Fitting a minibinder to a bacterial heavy metal protein

A histidine sits between two closely spaced cysteines, just where a loop runs into a helix. It is the landmark of our site on a bacterial heavy metal transport/detoxification protein, which we approach with a 94-residue minibinder.

The target sequence, possibly one domain of the protein: METTTLNIPNITCGHCVMTISRELGEIEGVARVQGDPEAKTITVDWAPPATLDGIRAVLKEINYPAA

The starting binder: SFEQVAALAEYGLYLFVDRRTGRIRGRFERGGARAEFEAPASPEGLEEPAMFYDAVWDYIESLSSPEERRRRKEALREFRRAVLAEQQRLLAQQ

This is the structural model for those sequences.
């Protein structure tokens, strides 16, 4: 189980975090998603078959690209 | 004025664009529940769509059928892709 924190400049509020959490949570292998709207960060607990590249790709697709 | 550019009518989701002002409007209406947003296409306009997605998601989670919840979650994702596509189209014209 890997834990990764990503900086996401487009986060502006808790609703943004909820959108990200719902989308990343659908990825097989993503166990937990936590966001901090003030820090503009998302922390993801993940394991195979999920990959960091896959997580970053989903974030880009939903217009919340990680820095 | 706003013109309808997409609809998932079975799911009560409707998307409108005002090309003169560069604004996007989304509407959800199903079973007495409703939500809507209006926002510019720019990245600064992501909060209002996110609030709208939360409201629709809450409605979907209130449904008793797991299969119905899954279908509507997929429809909401399709709707969001349409919103993003229109945002990109509008930004390319600026």

Nothing here is measured in a lab: the structures and the effect of every mutation are computed predictions.

That histidine is the target's H15, and its helix continues through M18, T19, R22, E23 and E26. Nearby lie a loop carrying N10 and C13 and a stretch from K60 to Y64. The binder meets this surface with two helices, the first supplying positions 46 to 57 and the second R77, R80 and L84. Each round makes one mutation in the baseline, the best design so far.

Problem: The binder's A50, on the first helix, rests against the target's H15 and C16. What does A50I do?

Solution: It gives a poorer predicted binder, with no reliable placement on the target. A branched side chain may need more room than this spot offers. A50 stays.

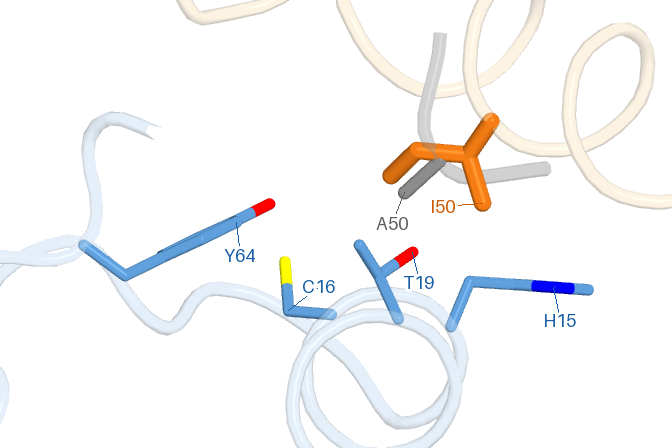
A50I beside the target's H15, C16, T19 and Y64, with the old side chain in gray, the new one in orange and target residues in blue. Each close-up shows one of several predicted models, with close polar atoms joined by dashes; a bond that most other predictions lack is treated as absent in the text.

Problem: Leucine branches farther from the backbone. How does A50L fare in the same spot by H15 and C16?

Solution: This variant is predicted to bind more weakly, and its position is uncertain. Size, more than the branch point, is probably the trouble, so we keep alanine.

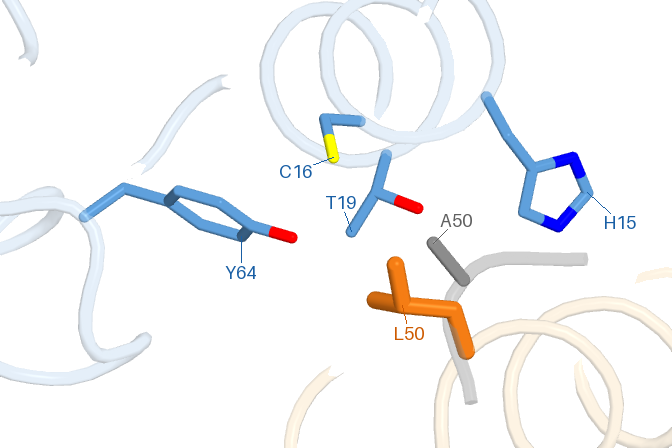
A50L with the target's H15, C16, T19 and Y64.

Problem: The binder's W57 lies against the target's R22. What happens with W57D?

Solution: Predicted binding weakens, and no dependable complex emerges. Aspartate could in principle pair with arginine, but tryptophan's broad ring likely gives R22 a surface that a short acid cannot. W57 remains.

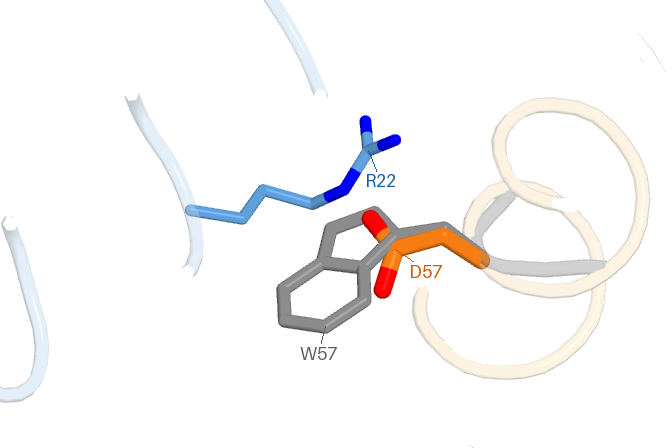
W57D laid onto the baseline's pose, near the target's R22.

Problem: Q88, on the binder's second helix, has no consistent contact with the target. Does Q88R matter?

Solution: The variant is a better predicted binder and becomes the baseline. R88 only grazes the target's E61, so the contacts explain little, though a positive charge near that acid may help.

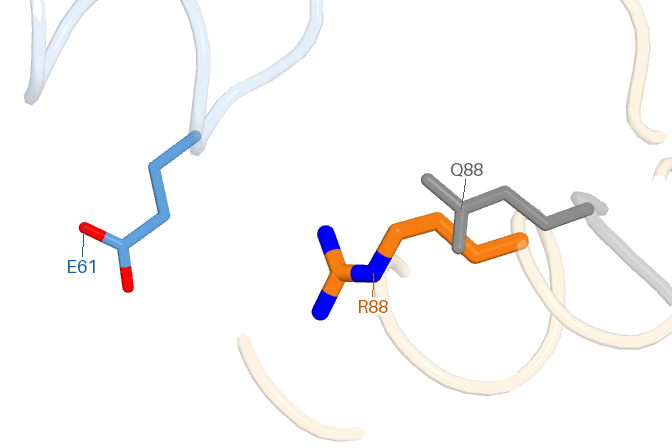
Q88R and the target's E61.

Problem: The binder's M51 leans on the target's H15. What comes of M51F?

Solution: A much poorer predicted binder, without a trustworthy pose. A rigid ring may be unable to settle against H15 as flexible methionine does. We keep M51.

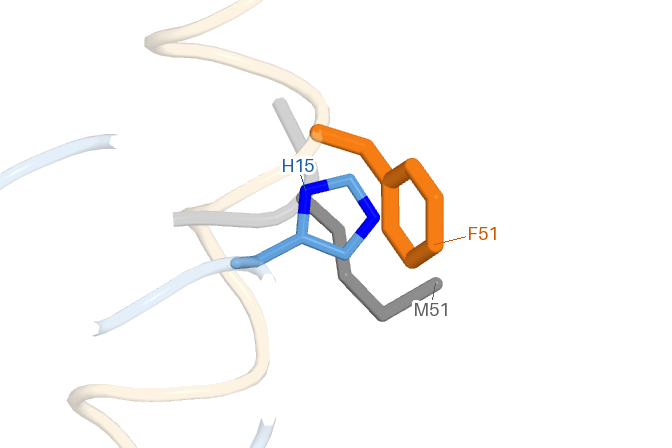
M51F next to the target's H15.

Problem: The binder's R80 presses against the target's E23 and forms a salt bridge with it. How does R80K compare?

Solution: It is predicted to bind far more weakly and has no settled placement. The charge is unchanged, which suggests that arginine's reach and its flat, hydrogen-bonding tip matter. R80 stays.

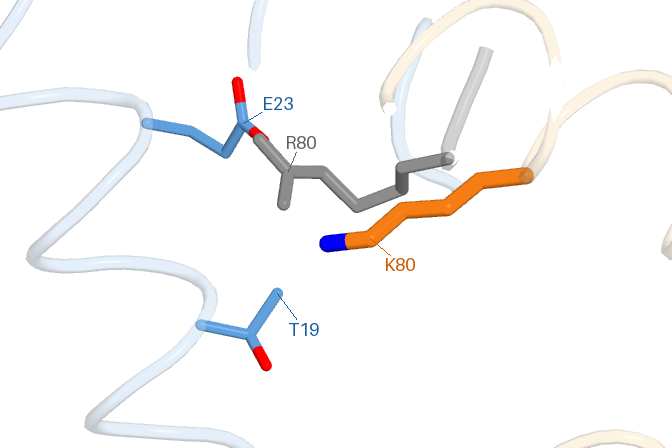
R80K with the target's T19 and E23.

Problem: Y53, on the binder's first helix, just brushes the target's T19 and R22. What is the effect of Y53N?

Solution: Predicted binding is much weaker, and the complex is poorly defined. Such light contacts don't explain the loss; tyrosine may help support the binder's own structure. It is retained.

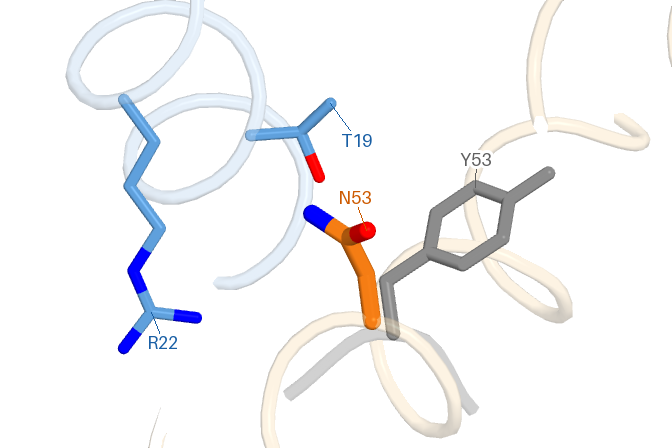
Y53N near the target's T19 and R22.

Problem: What about Y53W, which puts a larger ring at that same light contact with T19 and R22?

Solution: This is a poorer predicted binder, also with an uncertain pose, though the drop is smaller than with asparagine. An aromatic ring perhaps does part of tyrosine's job. Y53 stays.

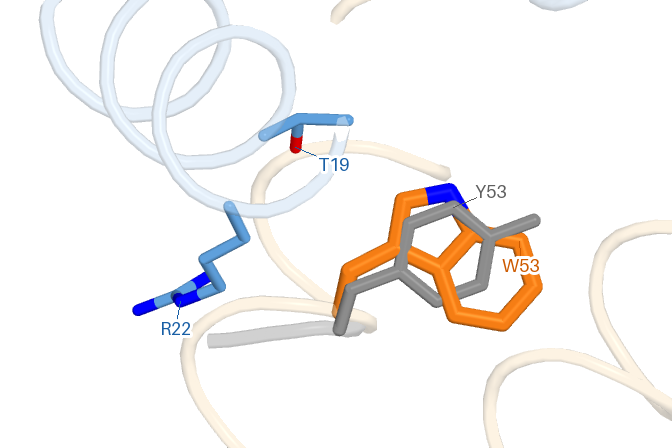
Y53W near the target's T19 and R22.

Problem: M51H sets a histidine where the binder's methionine meets the target's H15. How does that pairing do?

Solution: The design is predicted to bind much more weakly and cannot be placed reliably. Like phenylalanine, histidine may lack methionine's pliable fit. The baseline stands.

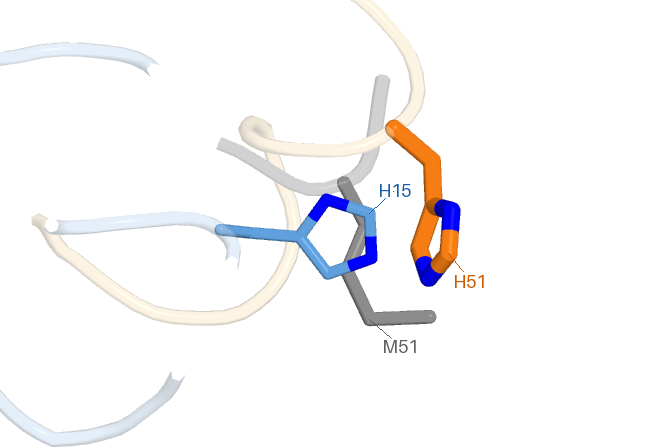
M51H beside the target's H15.

Problem: The binder's D54 hydrogen-bonds to the target's H15, sits against H15 and M18, and forms a salt bridge with R22. What does D54M do?

Solution: It makes a far poorer predicted binder, with no convincing pose. Methionine is longer and gives up the polar contacts, and either could be costly. We discard it.

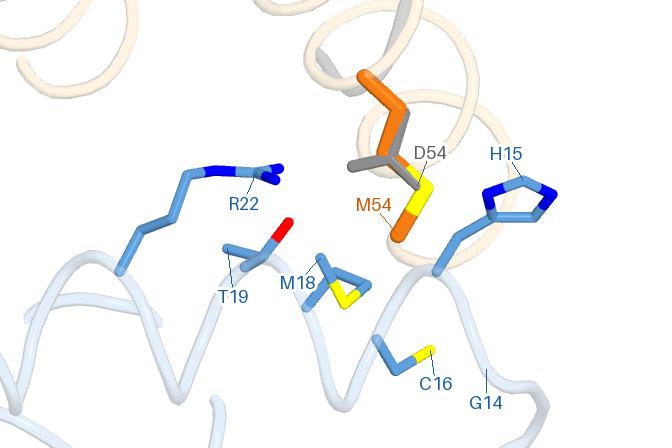
D54M laid onto the baseline's pose, among the target's H15, C16, M18, T19 and R22.

Problem: D54N keeps the shape of the residue touching H15, M18 and R22 but removes its charge. What follows?

Solution: The variant is predicted to bind far more tightly and is our new baseline. N54 hydrogen-bonds to the target's H15 backbone, T19 and R22, adds a backbone hydrogen bond with R22, and still rests on M18. An amide can donate hydrogen bonds as well as accept them, which probably suits this helix better than a charge does.

The neighbors shift too. The binder's A50 backbone bonds to T19 and W57 reaches E23 and E26, while L46 loses touch with N63 and Y64, and R77 stops packing against E26.

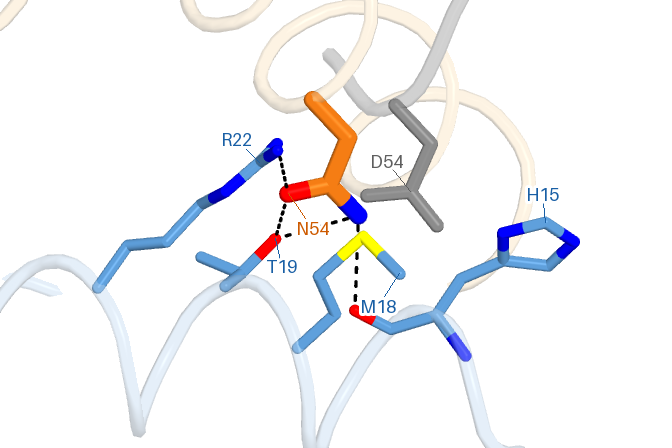
D54N with the target's H15, M18, T19 and R22.

Problem: The binder's N54 now links the target's H15, T19 and R22 by hydrogen bonds. How does N54R fare?

Solution: Predicted binding falls sharply, and no reliable pose remains. Arginine is probably too long for this spot, and it brings a positive charge close to R22. N54 stays.

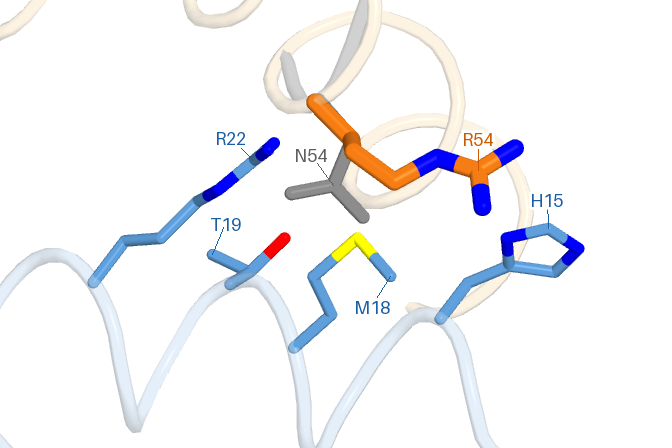
N54R laid onto the baseline's pose, by the target's H15, M18, T19 and R22.

Problem: In this baseline, the binder's A50 touches the target's H15 and bonds to T19 through its backbone. What happens with A50K?

Solution: The result is a much poorer predicted binder whose placement is unresolved. Lysine, like isoleucine and leucine, likely crowds a close approach. Alanine is kept.

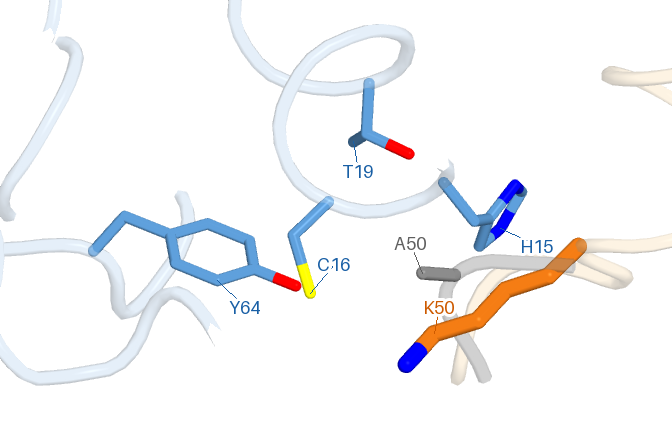
A50K with the target's H15, C16, T19 and Y64.

Problem: M51E puts an acid where the binder's methionine lies against the target's H15. Does it change the prediction?

Solution: Yes, it is predicted to bind far more weakly, and we drop it. E51 still lies against H15, so the contacts don't explain the difference. A nonpolar, flexible chain may simply be the better neighbor.

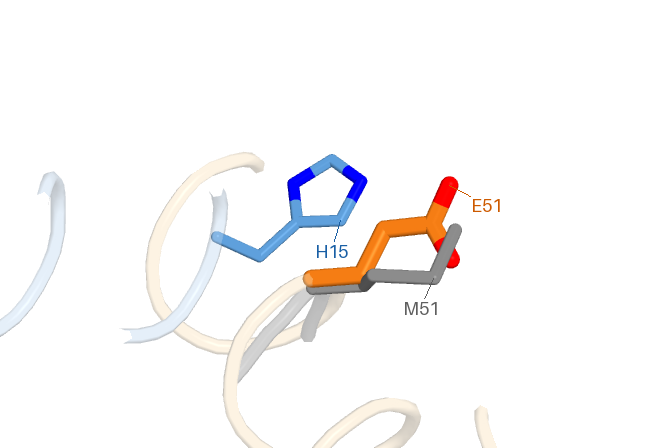
M51E beside the target's H15.

Problem: L84, on the binder's second helix, currently rests on the target's N63. What does L84V bring?

Solution: A better predicted binder, which we carry forward. V84 meets both I62 and N63. Elsewhere, the binder's E47 reaches H15 and R80 hydrogen-bonds to T19, while N54 switches its T19 bond to that residue's backbone and A50 loses its own. The shorter side chain may let the helix sit more snugly.

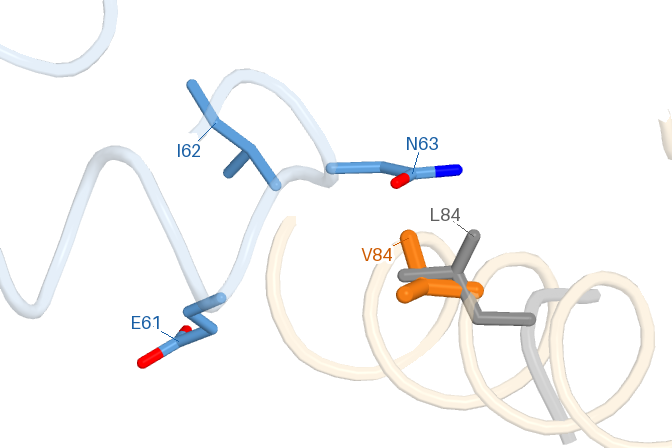
L84V with the target's E61, I62 and N63.

Problem: The binder's N54 bonds to the target's R22 and the backbones of H15 and T19, and touches M18. With V84 in place, what does N54D do?

Solution: The reversion is predicted to bind much more weakly, so N54 remains. D54 recovers its H15 hydrogen bond and R22 salt bridge but lacks the bonds to the target's backbone. The binder also loses contacts from E47 to H15, W57 to E26 and D58 to R22. This supports the idea that the amide's donor group is worth more here than a charge.

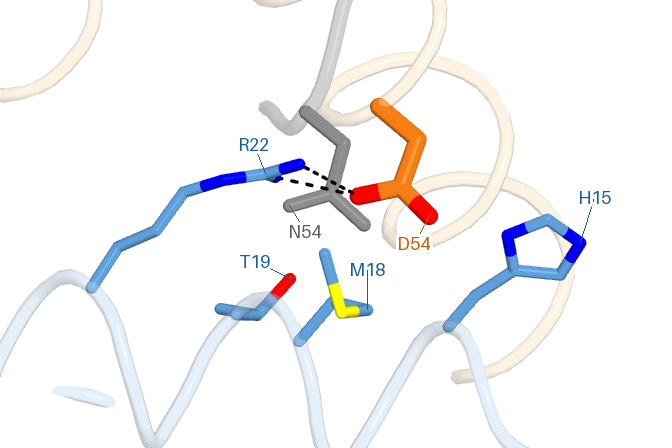
N54D with the target's H15, M18, T19 and R22.

Problem: L46, on the binder's first helix, nestles against the target's N10 and Y64 in this baseline. How does L46A compare?

Solution: It is a far poorer predicted binder. A46 only skims N10, T12, C16 and Y64, and N54 loses its bond to the T19 backbone. The binder's A50 gains contact with C16 and R77 a salt bridge with E26, but these apparently cannot replace leucine's nonpolar bulk. We keep L46.

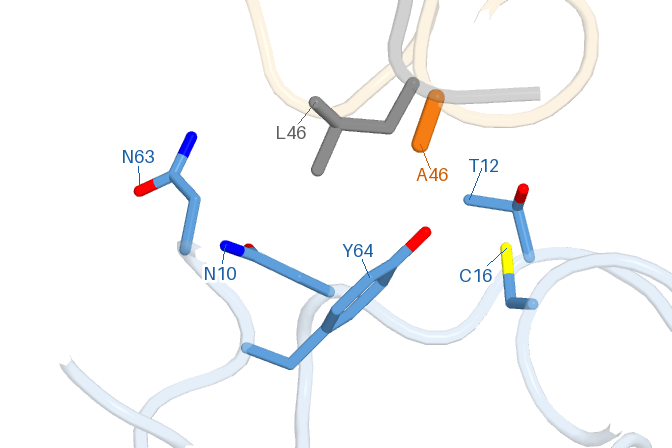
L46A among the target's N10, T12, C16, N63 and Y64.

Problem: The binder's M51 still leans on the target's H15. What does M51E do now that the baseline carries V84?

Solution: Once more, predicted binding is far weaker. This time E51 hydrogen-bonds to H15 as well as touching it, so that bond evidently does not make up for losing methionine. M51 stays.

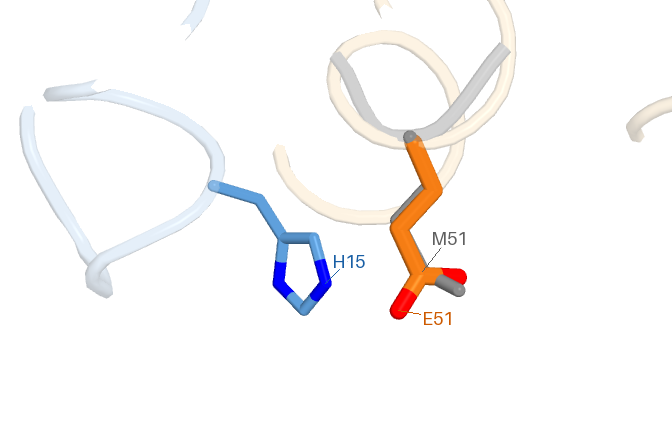
M51E and the target's H15.

Problem: The binder's A50 now touches just the target's H15. How does A50L fare alongside N54, V84 and R88?

Solution: The variant is predicted to bind much more weakly and is set aside. L50 reaches H15, C16, T19 and Y64, but N54 loses its packing on T19 and its bonds to the H15 and T19 backbones. The extra bulk seems to wedge the helices apart at the expense of those bonds.

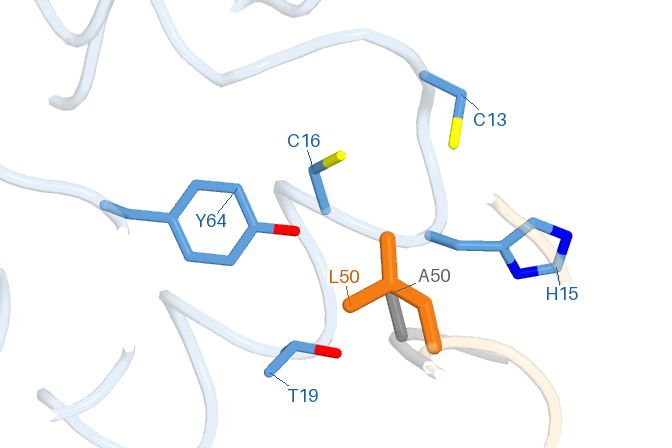
A50L with the target's C13, H15, C16, T19 and Y64.

The best design combines D54N, L84V and Q88R. It is a far better predicted binder than the start, with a confidently modelled interface.

Its sequence: SFEQVAALAEYGLYLFVDRRTGRIRGRFERGGARAEFEAPASPEGLEEPAMFYNAVWDYIESLSSPEERRRRKEALREFRRAVVAEQRRLLAQQ

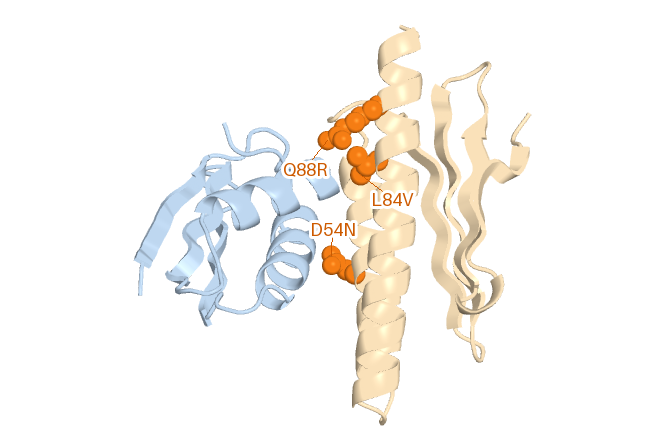
The final complex, with the target in pale blue, the binder in pale orange and the side chains that differ from the start as orange spheres.

What does this target want? On the binder's first helix, the predictions favor a small amide at 54, bonding to the target's R22 and the backbones of H15 and T19, and a tiny alanine at 50 that leaves room for it. Around them, they favor leucine at 46 against N10 and Y64, methionine at 51 against H15, tyrosine at 53, and tryptophan at 57 against R22 and E26.

On the second helix, they favor compact valine at 84 against I62 and N63, and arginine at both 80, paired with E23, and 88, which bonds to the K60 backbone in the final model. The binder's K73, R77 and R81 form salt bridges with E26, E23 and E61 respectively, though no round tests them.

The predictions argue against bulk at 50, rings or an acid at 51, charged or long side chains at 54, and lysine at 80. They also disfavor shrinking 46, 53 or 57, or swapping the tyrosine for tryptophan.